# Redesigning a minibinder against ribonuclease H

The target was ribonuclease H from a Planctomycetota bacterium.

Target sequence: MTATKYCIWTDGACRGNPGHGGWAYIIRADDGTEDVCYDYDPSTTNNRMELTAVLEALRSIPEGSSAQLFSDSQYVVKGMSQWVAGWQKRNWRKADGKPVLNDDIWKRLVEIASSRKIQWNWVEAHAGQVENERCDALANRAIDEAP

Starting binder sequence: QLTFDEAFDLARRRVRRRLDRDDDPAVAEFAFTRRYGPDGSDAVFVVRVRRTPSGRVRFRLKILPPRQ

Predicted starting complex, target first:
Amino acid sequence: MTATKYCIWTDGACRGNPGHGGWAYIIRADDGTEDVCYDYDPSTTNNRMELTAVLEALRSIPEGSSAQLFSDSQYVVKGMSQWVAGWQKRNWRKADGKPVLNDDIWKRLVEIASSRKIQWNWVEAHAGQVENERCDALANRAIDEAP
Amino acid sequence: QLTFDEAFDLARRRVRRRLDRDDDPAVAEFAFTRRYGPDGSDAVFVVRVRRTPSGRVRFRLKILPPRQ
Repeated sequence: MTATKYCIWTDGACRGNPGHGGWAYIIRADDGTEDVCYDYDPSTTNNRMELTAVLEALRSIPEGSSAQLFSDSQYVVKGMSQWVAGWQKRNWRKADGKPVLNDDIWKRLVEIASSRKIQWNWVEAHAGQVENERCDALANRAIDEAP
Repeated sequence: QLTFDEAFDLARRRVRRRLDRDDDPAVAEFAFTRRYGPDGSDAVFVVRVRRTPSGRVRFRLKILPPRQ
């Protein structure tokens, strides 16, 4: 008996730093359910949008779920697979004593991810991954359609 | 029967029609049924547009295939 498995694609975009941003996710469940979301943020950064897309995607699947998550953000994938353990050990402080950038989102992401079984997969942008390209288009559409 | 891109575009057109009526609701949600995907089975499309407390505008589309 197998629990529902998910495939998740996320992307973020930002025009300037800081600037107008957008994020998107696409989720497909093995039961045929599809869930697509995008949103606009008037003043943010690209890395914050990348993190937000992942956070919102994970919030939308049940606790205990298994998912493969695909992102073209090395910041997200390396963060979750390599950096978070050290950040938690040092109470979210960098070597110079300053807080880790975006620790407000990172803390929430680590918490939500801890109750799911996520495989983190980096994908190269614009390399024929249809869902990744759709997420890119959706994140940019969020910016283009904002008032 | 709709493809993914066609279903998404249809949902967006319906949202735009609501936004063009200057009522600016905090949440708008509606659903409709169309034939979808290669099998042409009926699916329920649930569309939600929400203004978050931070002032962001969020669009969400769920596509629910028929059960049984």

All structures and binding effects here were computed rather than measured, and they may be mistaken.

## 1. Asp5 to Tyr

The first mutant changed Asp5 to Tyr in the binder's first helix, and it ranked worse than the starting design. Aspartate had formed a salt bridge with the target's Arg134, whereas the uncharged tyrosine rested against the target's Ala137. Other contacts went too, including a backbone hydrogen bond from binder Phe59 to target Tyr38. An acid probably suited this spot beside an arginine better than a bulky ring did. The starting design remained the parent sequence, on which the next mutant was built.

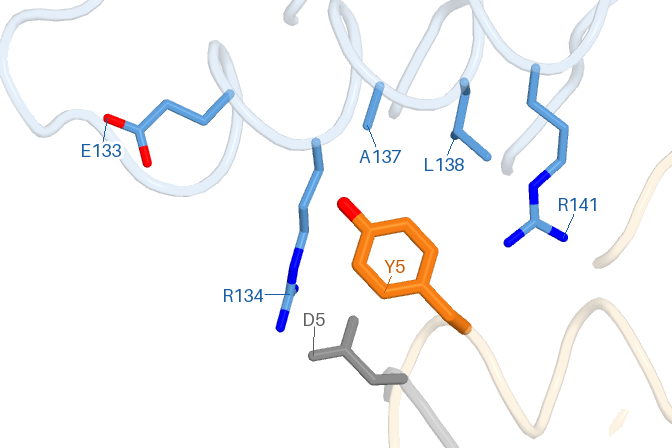
Binder Asp5 to Tyr, with the old side chain in gray, the new one in orange, and target residues including Arg134 and Ala137 in blue. Each close-up shows one of several predicted models, with close polar atoms joined by dashes; some don't hold up in repeat predictions, and the text doesn't count them.

## 2. Phe8 to Val, Ser54 to Asp and Lys62 to Arg

Next, Phe8 to Val, Ser54 to Asp and Lys62 to Arg came together, and computed binding went up. In the helix, Phe8 had lain against the target's Tyr38, Leu138 and Arg141, while valine only grazed the last two. Loop position 54 made no lasting contact either way, and position 62, in the third strand, stayed against target Asp35. Elsewhere, binder Phe4 reached target Ile26, and binder Arg60 lost its hydrogen bond to target Tyr25.

Perhaps the smaller valine let Phe4 settle in more closely, but no single replacement could be credited. All three entered the parent sequence.

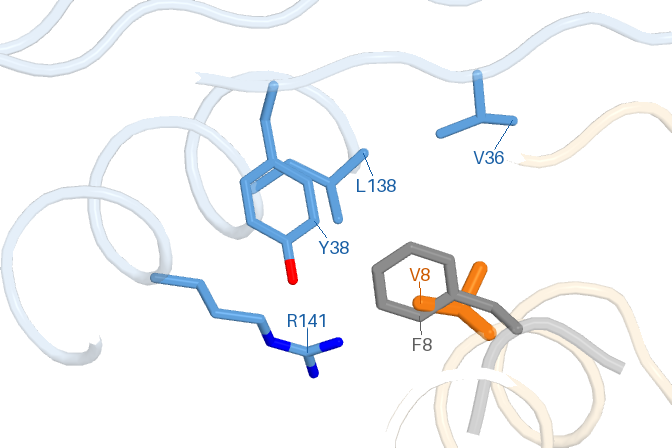
Binder Phe8 to Val, beside the target's Val36, Tyr38, Leu138 and Arg141.

## 3. Asp9 to Asn

Changing Asp9 to Asn, also in the helix, was predicted to be harmless. The salt bridge to target Arg141 became a hydrogen bond, so a neutral polar partner apparently sufficed. Binder Tyr36 also lost its hydrogen bond to target Glu34, at no evident cost. With nothing gained, the parent sequence kept Asp9.

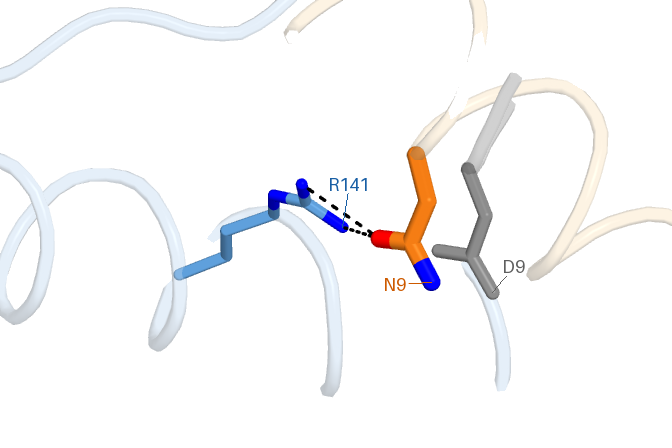
Binder Asp9 to Asn, next to the target's Arg141.

## 4. Phe4 to Tyr

Phe4 to Tyr added just a hydroxyl group, and the mutant greatly underperformed the parent sequence in silico. From the helix, phenylalanine had nestled against the target's Ile26, Val36 and Arg134. Tyrosine no longer reached Ile26, and the hydrogen bonds from binder Tyr36 to target Glu34 and from binder Phe59 to target Tyr38 disappeared. The likely reason was that this largely greasy patch had no good place for a polar hydroxyl.

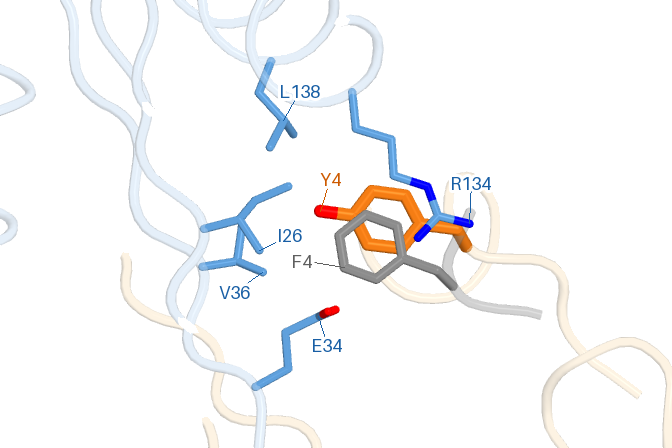
Binder Phe4 to Tyr, among target residues including Ile26, Val36 and Arg134.

## 5. Arg58 to Tyr, Leu61 to Ile and Leu64 to Phe

With Arg58 to Tyr, Leu61 to Ile and Leu64 to Phe, all in the third strand, computed binding went down sharply. Arg58 had stretched across the target's Trp23, Cys37 and Asp39, forming salt bridges with Asp39 and Glu56. Tyrosine merely leaned on Asp39. Position 61 kept its backbone hydrogen bond to target Val36, and position 64 still touched target Thr33, but binder Phe59 lost its backbone bond to target Tyr38. Removing a positive charge beside target acids was the most plausible cause, although that replacement was never tested alone.

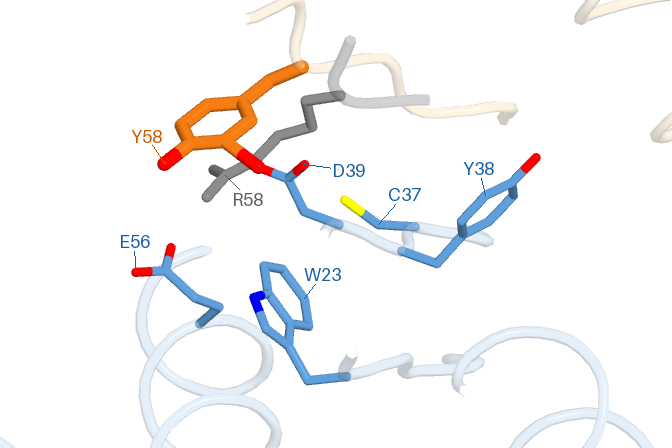
Binder Arg58 to Tyr, with the target's Trp23, Cys37, Asp39 and Glu56.

## 6. Tyr36 to His and Arg62 to Lys

The mutant combining Tyr36 to His with Arg62 to Lys ranked far worse than the parent sequence. In the binder's first strand, Tyr36 had hydrogen-bonded to target Glu34, and the shorter histidine found no stable partner. Lysine lay against target Asp35 as arginine had, while the backbone bond between binder Phe59 and target Tyr38 vanished again. The Glu34 bond had been lost harmlessly in the third mutant, so its absence alone seemed too little to explain the drop.

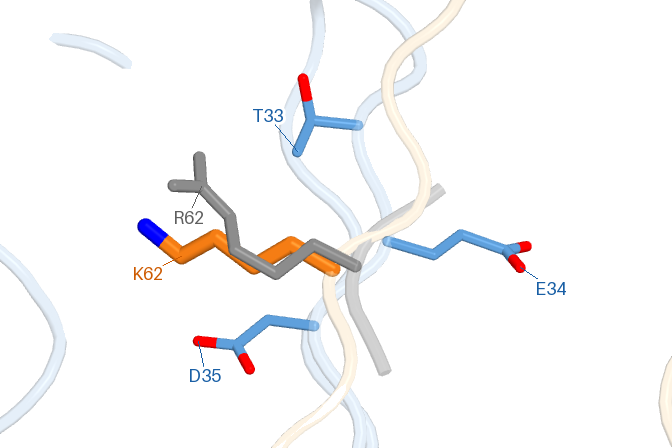
Binder Arg62 to Lys, alongside the target's Thr33, Glu34 and Asp35.

## 7. Pro65 to Phe

Pro65 to Phe, in the loop after the third strand, was predicted to be harmful. Proline had sat against the target's Gly32 and Thr33, and phenylalanine kept only Gly32. Binder Arg56 gained a salt bridge to target Asp39, while binder Tyr36 lost its bond to target Glu34. The compact, rigid proline may have held the end of the strand closer to the target.

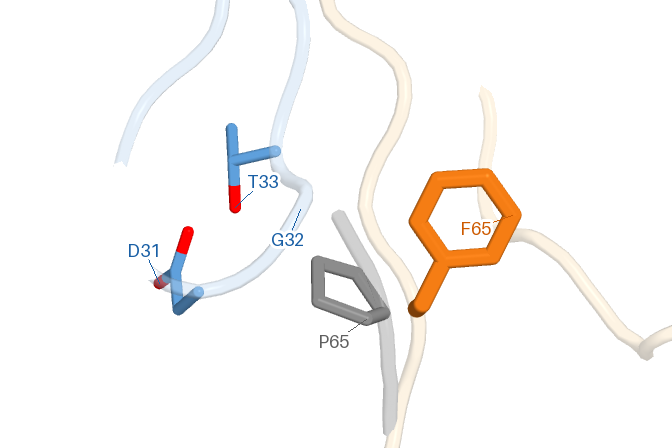
Binder Pro65 to Phe, near the target's Asp31, Gly32 and Thr33.

## 8. Phe4 to Asn

Back in the helix, Phe4 to Asn sent computed binding far down. The binder could no longer be placed reliably on the target, so there were no new contacts to interpret. A small polar amide presumably could not fill the space that phenylalanine had occupied among the target's Ile26, Val36 and Arg134. Together with the tyrosine result, this suggested a need for a large, wholly nonpolar side chain.

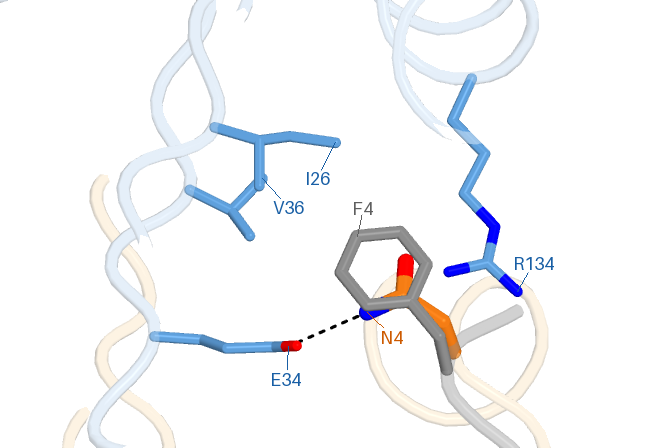
Binder Phe4 to Asn, with the target's Ile26, Glu34, Val36 and Arg134.

## 9. Arg12 to Lys, Tyr36 to Glu and Arg60 to Lys

Together, Arg12 to Lys, Tyr36 to Glu and Arg60 to Lys were predicted to be very harmful. In the helix, Lys12 preserved the salt bridge to target Glu145 and hydrogen-bonded to target Tyr38, but sat near the target's positive Arg141. The binder's new Glu36 lost tyrosine's bond to target Glu34, which may have repelled it. In the third strand, Arg60 had paired with target Asp35 and rested on target Cys37, whereas lysine only skimmed the surface.

Despite some new salt bridges elsewhere, binder Phe4 left target Ile26, and binder Phe59 lost its backbone bond. The blame could not be divided among the replacements.

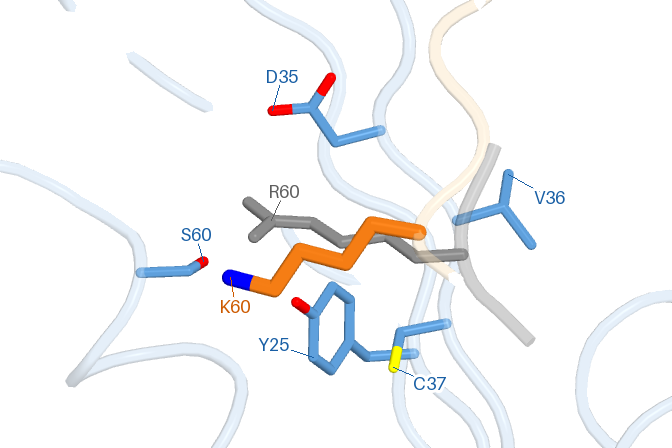
Binder Arg60 to Lys, facing target residues including Tyr25, Asp35 and Cys37.

## 10. Phe59 to Tyr, Ile63 to Ala and Leu64 to Glu

This mutant carried Phe59 to Tyr, Ile63 to Ala and Leu64 to Glu, and it underperformed by a wide margin in silico. In the parent sequence, Phe59 and Ile63 had made backbone hydrogen bonds with the target's Tyr38 and Glu34, while Leu64 touched target Thr33. The mutant yielded no trustworthy bound arrangement. Alanine and glutamate generally favor strands less than the residues they replaced, so the strand pairing may have suffered, though the new hydroxyl could also have mattered.

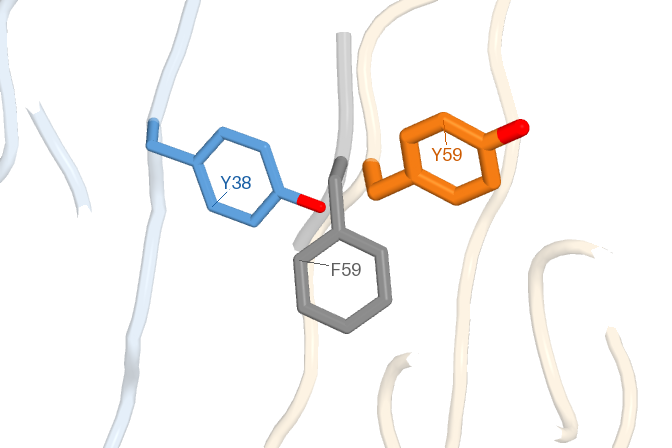
Binder Phe59 to Tyr, beside the target's Tyr38.

## 11. Arg62 to Val

Arg62 to Val left computed binding about where it was. Valine lay against target Asp35 just as arginine had, suggesting that this strand position needed neither length nor charge. That tolerance also hinted that Tyr36 to His had been the costlier replacement in the sixth mutant. The parent sequence retained Arg62.

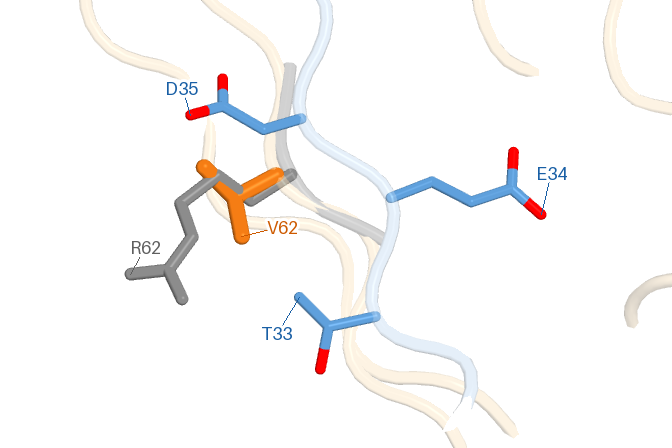
Binder Arg62 to Val, with the target's Thr33, Glu34 and Asp35.

## 12. Arg56 to Ser

With Arg56 to Ser, early in the third strand, the mutant outperformed the parent sequence in silico. Arginine had touched target Tyr40 and hydrogen-bonded to its backbone. Serine kept the contact without the bond, and binder Tyr36 now also pressed against target Glu34. These contacts did not clearly explain the gain, though a short side chain might have been easier to accommodate. Ser56 was carried forward.

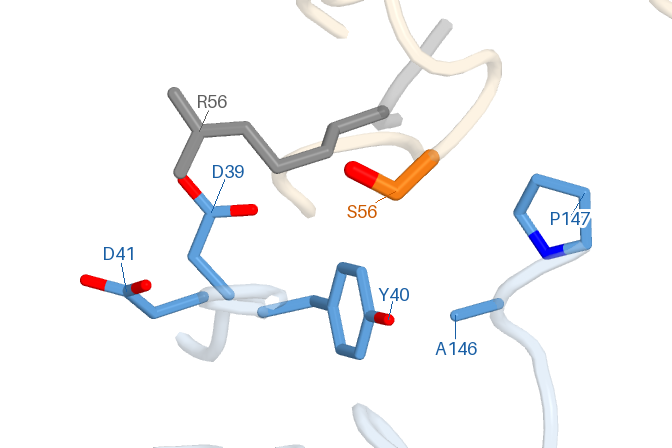
Binder Arg56 to Ser, near target residues including Asp39, Tyr40 and Asp41.

## 13. Phe59 to Lys

Phe59 to Lys ranked far worse than the new parent sequence. Phenylalanine had both rested against target Tyr38 and shared a backbone hydrogen bond with it. Lysine made only glancing contact with that target strand. The helix was affected too: binder Phe4 and Val8 gained contact with target Leu138, but binder Asp5 lost its salt bridge to target Arg134, and binder Arg12 its hydrogen bond to target Tyr38. The aromatic ring probably helped to seat both strand and helix.

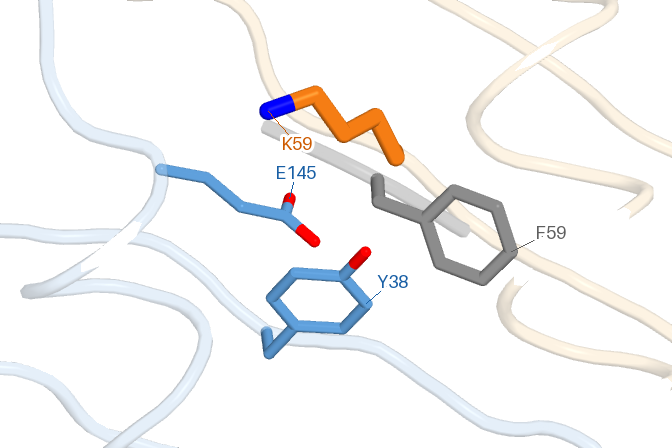
Binder Phe59 to Lys, with the target's Tyr38 and Glu145.

## 14. Arg18 to Leu and Thr52 to Lys

The pair Arg18 to Leu and Thr52 to Lys was predicted to be helpful. Helix position 18 had no persistent target contact before or after. In the second strand, Thr52 had none either, but the longer, positive lysine formed a salt bridge with target Asp39 and a hydrogen bond to the backbone of target Tyr40. That offered a natural explanation, although an indirect contribution from leucine could not be excluded. Both replacements joined the parent sequence.

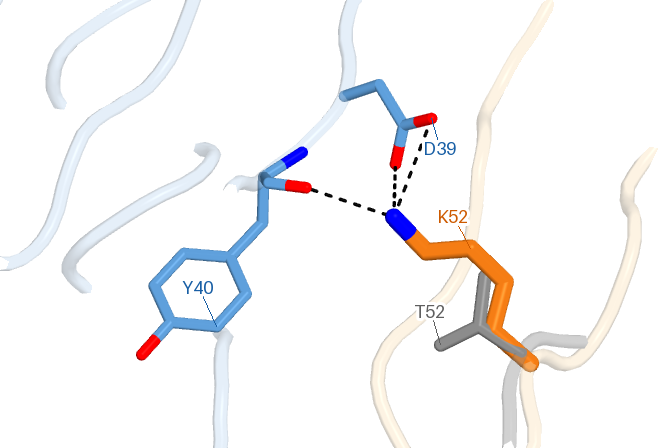
Binder Thr52 to Lys, beside the target's Asp39 and Tyr40.

## 15. Leu10 to Glu and Val57 to Tyr

After Leu10 to Glu and Val57 to Tyr, the design ranked about the same. Neither residue at helix position 10 engaged the target steadily. In the third strand, Val57 had just brushed the target's Tyr38 and Asp39, while tyrosine hydrogen-bonded to target Glu145. The new bond may have been worth little in competition with water, or Glu10 may have offset it. Neither replacement was kept.

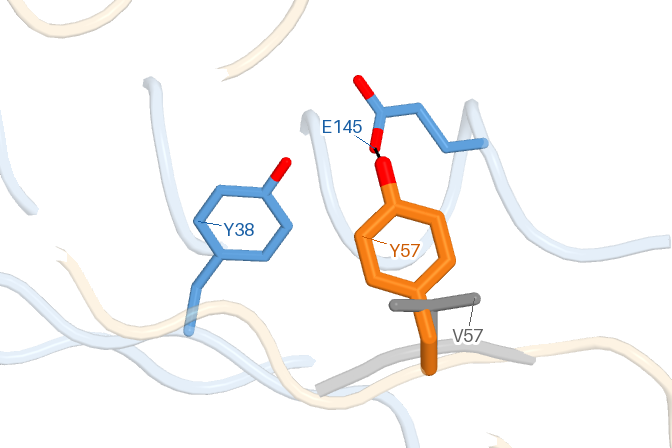
Binder Val57 to Tyr, near the target's Tyr38 and Glu145.

## 16. Phe4 to Tyr, Arg12 to Gln and Phe59 to Asp

When Phe4 to Tyr, Arg12 to Gln and Phe59 to Asp were combined, computed binding went down steeply. Tyr4 kept contact with target Arg134 but lost the target's Ile26 and Val36. Gln12 still hydrogen-bonded to target Tyr38 but gave up the salt bridge to target Glu145, and Asp59 preserved phenylalanine's contacts with Tyr38. The binder's Arg62 and Leu64 gained contacts, while its Asp5 and Tyr36 lost theirs. Tyr4 had already been very harmful alone in silico, so it probably contributed here.

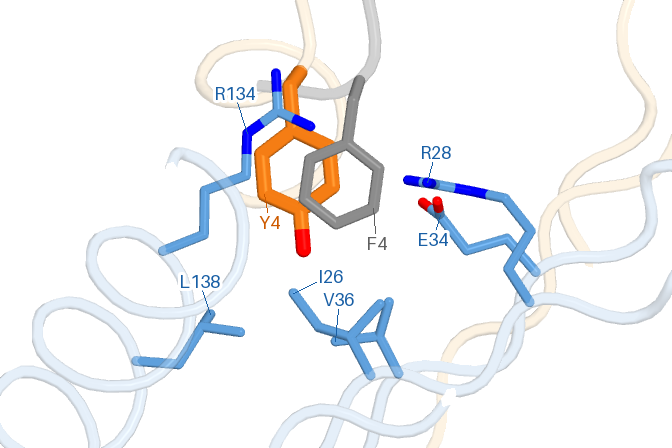
Binder Phe4 to Tyr, among target residues including Ile26, Val36, Arg134 and Leu138.

## What this target wanted from a binder

The best design was the fourteenth mutant, which ranked far better than the start and had a confidently predicted interface. It carried Phe8 to Val, Arg18 to Leu, Thr52 to Lys, Ser54 to Asp, Arg56 to Ser and Lys62 to Arg.

Final binder sequence: QLTFDEAVDLARRRVRRLLDRDDDPAVAEFAFTRRYGPDGSDAVFVVRVRRKPDGSVRFRLRILPPRQ

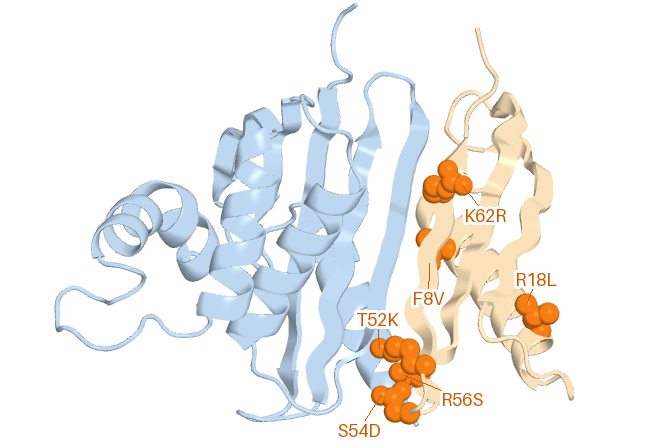
The whole final complex, with the target in pale blue, the binder in pale orange, and side chains that differ from the start as orange spheres.

The predictions favored a binder that paired its third strand with a target strand, joining the backbones of its Phe59, Leu61 and Ile63 to the target's Tyr38, Val36 and Glu34. The clearest side-chain preferences were for nonpolar rings: binder Phe4 against the target's Ile26, Val36 and Arg134, and binder Phe59 against target Tyr38.

Around those rings, the predictions favored complementary charges. Binder Asp5 met target Arg134. On weaker evidence from combined replacements, the binder's Arg12, Lys52, Arg58 and Arg60 suited the target's acidic Glu145, Asp39, Glu56 and Asp35, and binder Tyr36 suited target Glu34. At the ends of the binder's third strand, a small serine was preferred at 56 and proline at 65, while positions 9 and 62 tolerated losing their charge.

What the predictions argued against was added polarity at binder position 4, a charge at 59, a bulky ring at 5 or 65, and combinations that disturbed the strand pairing or stripped away the salt bridges beside it.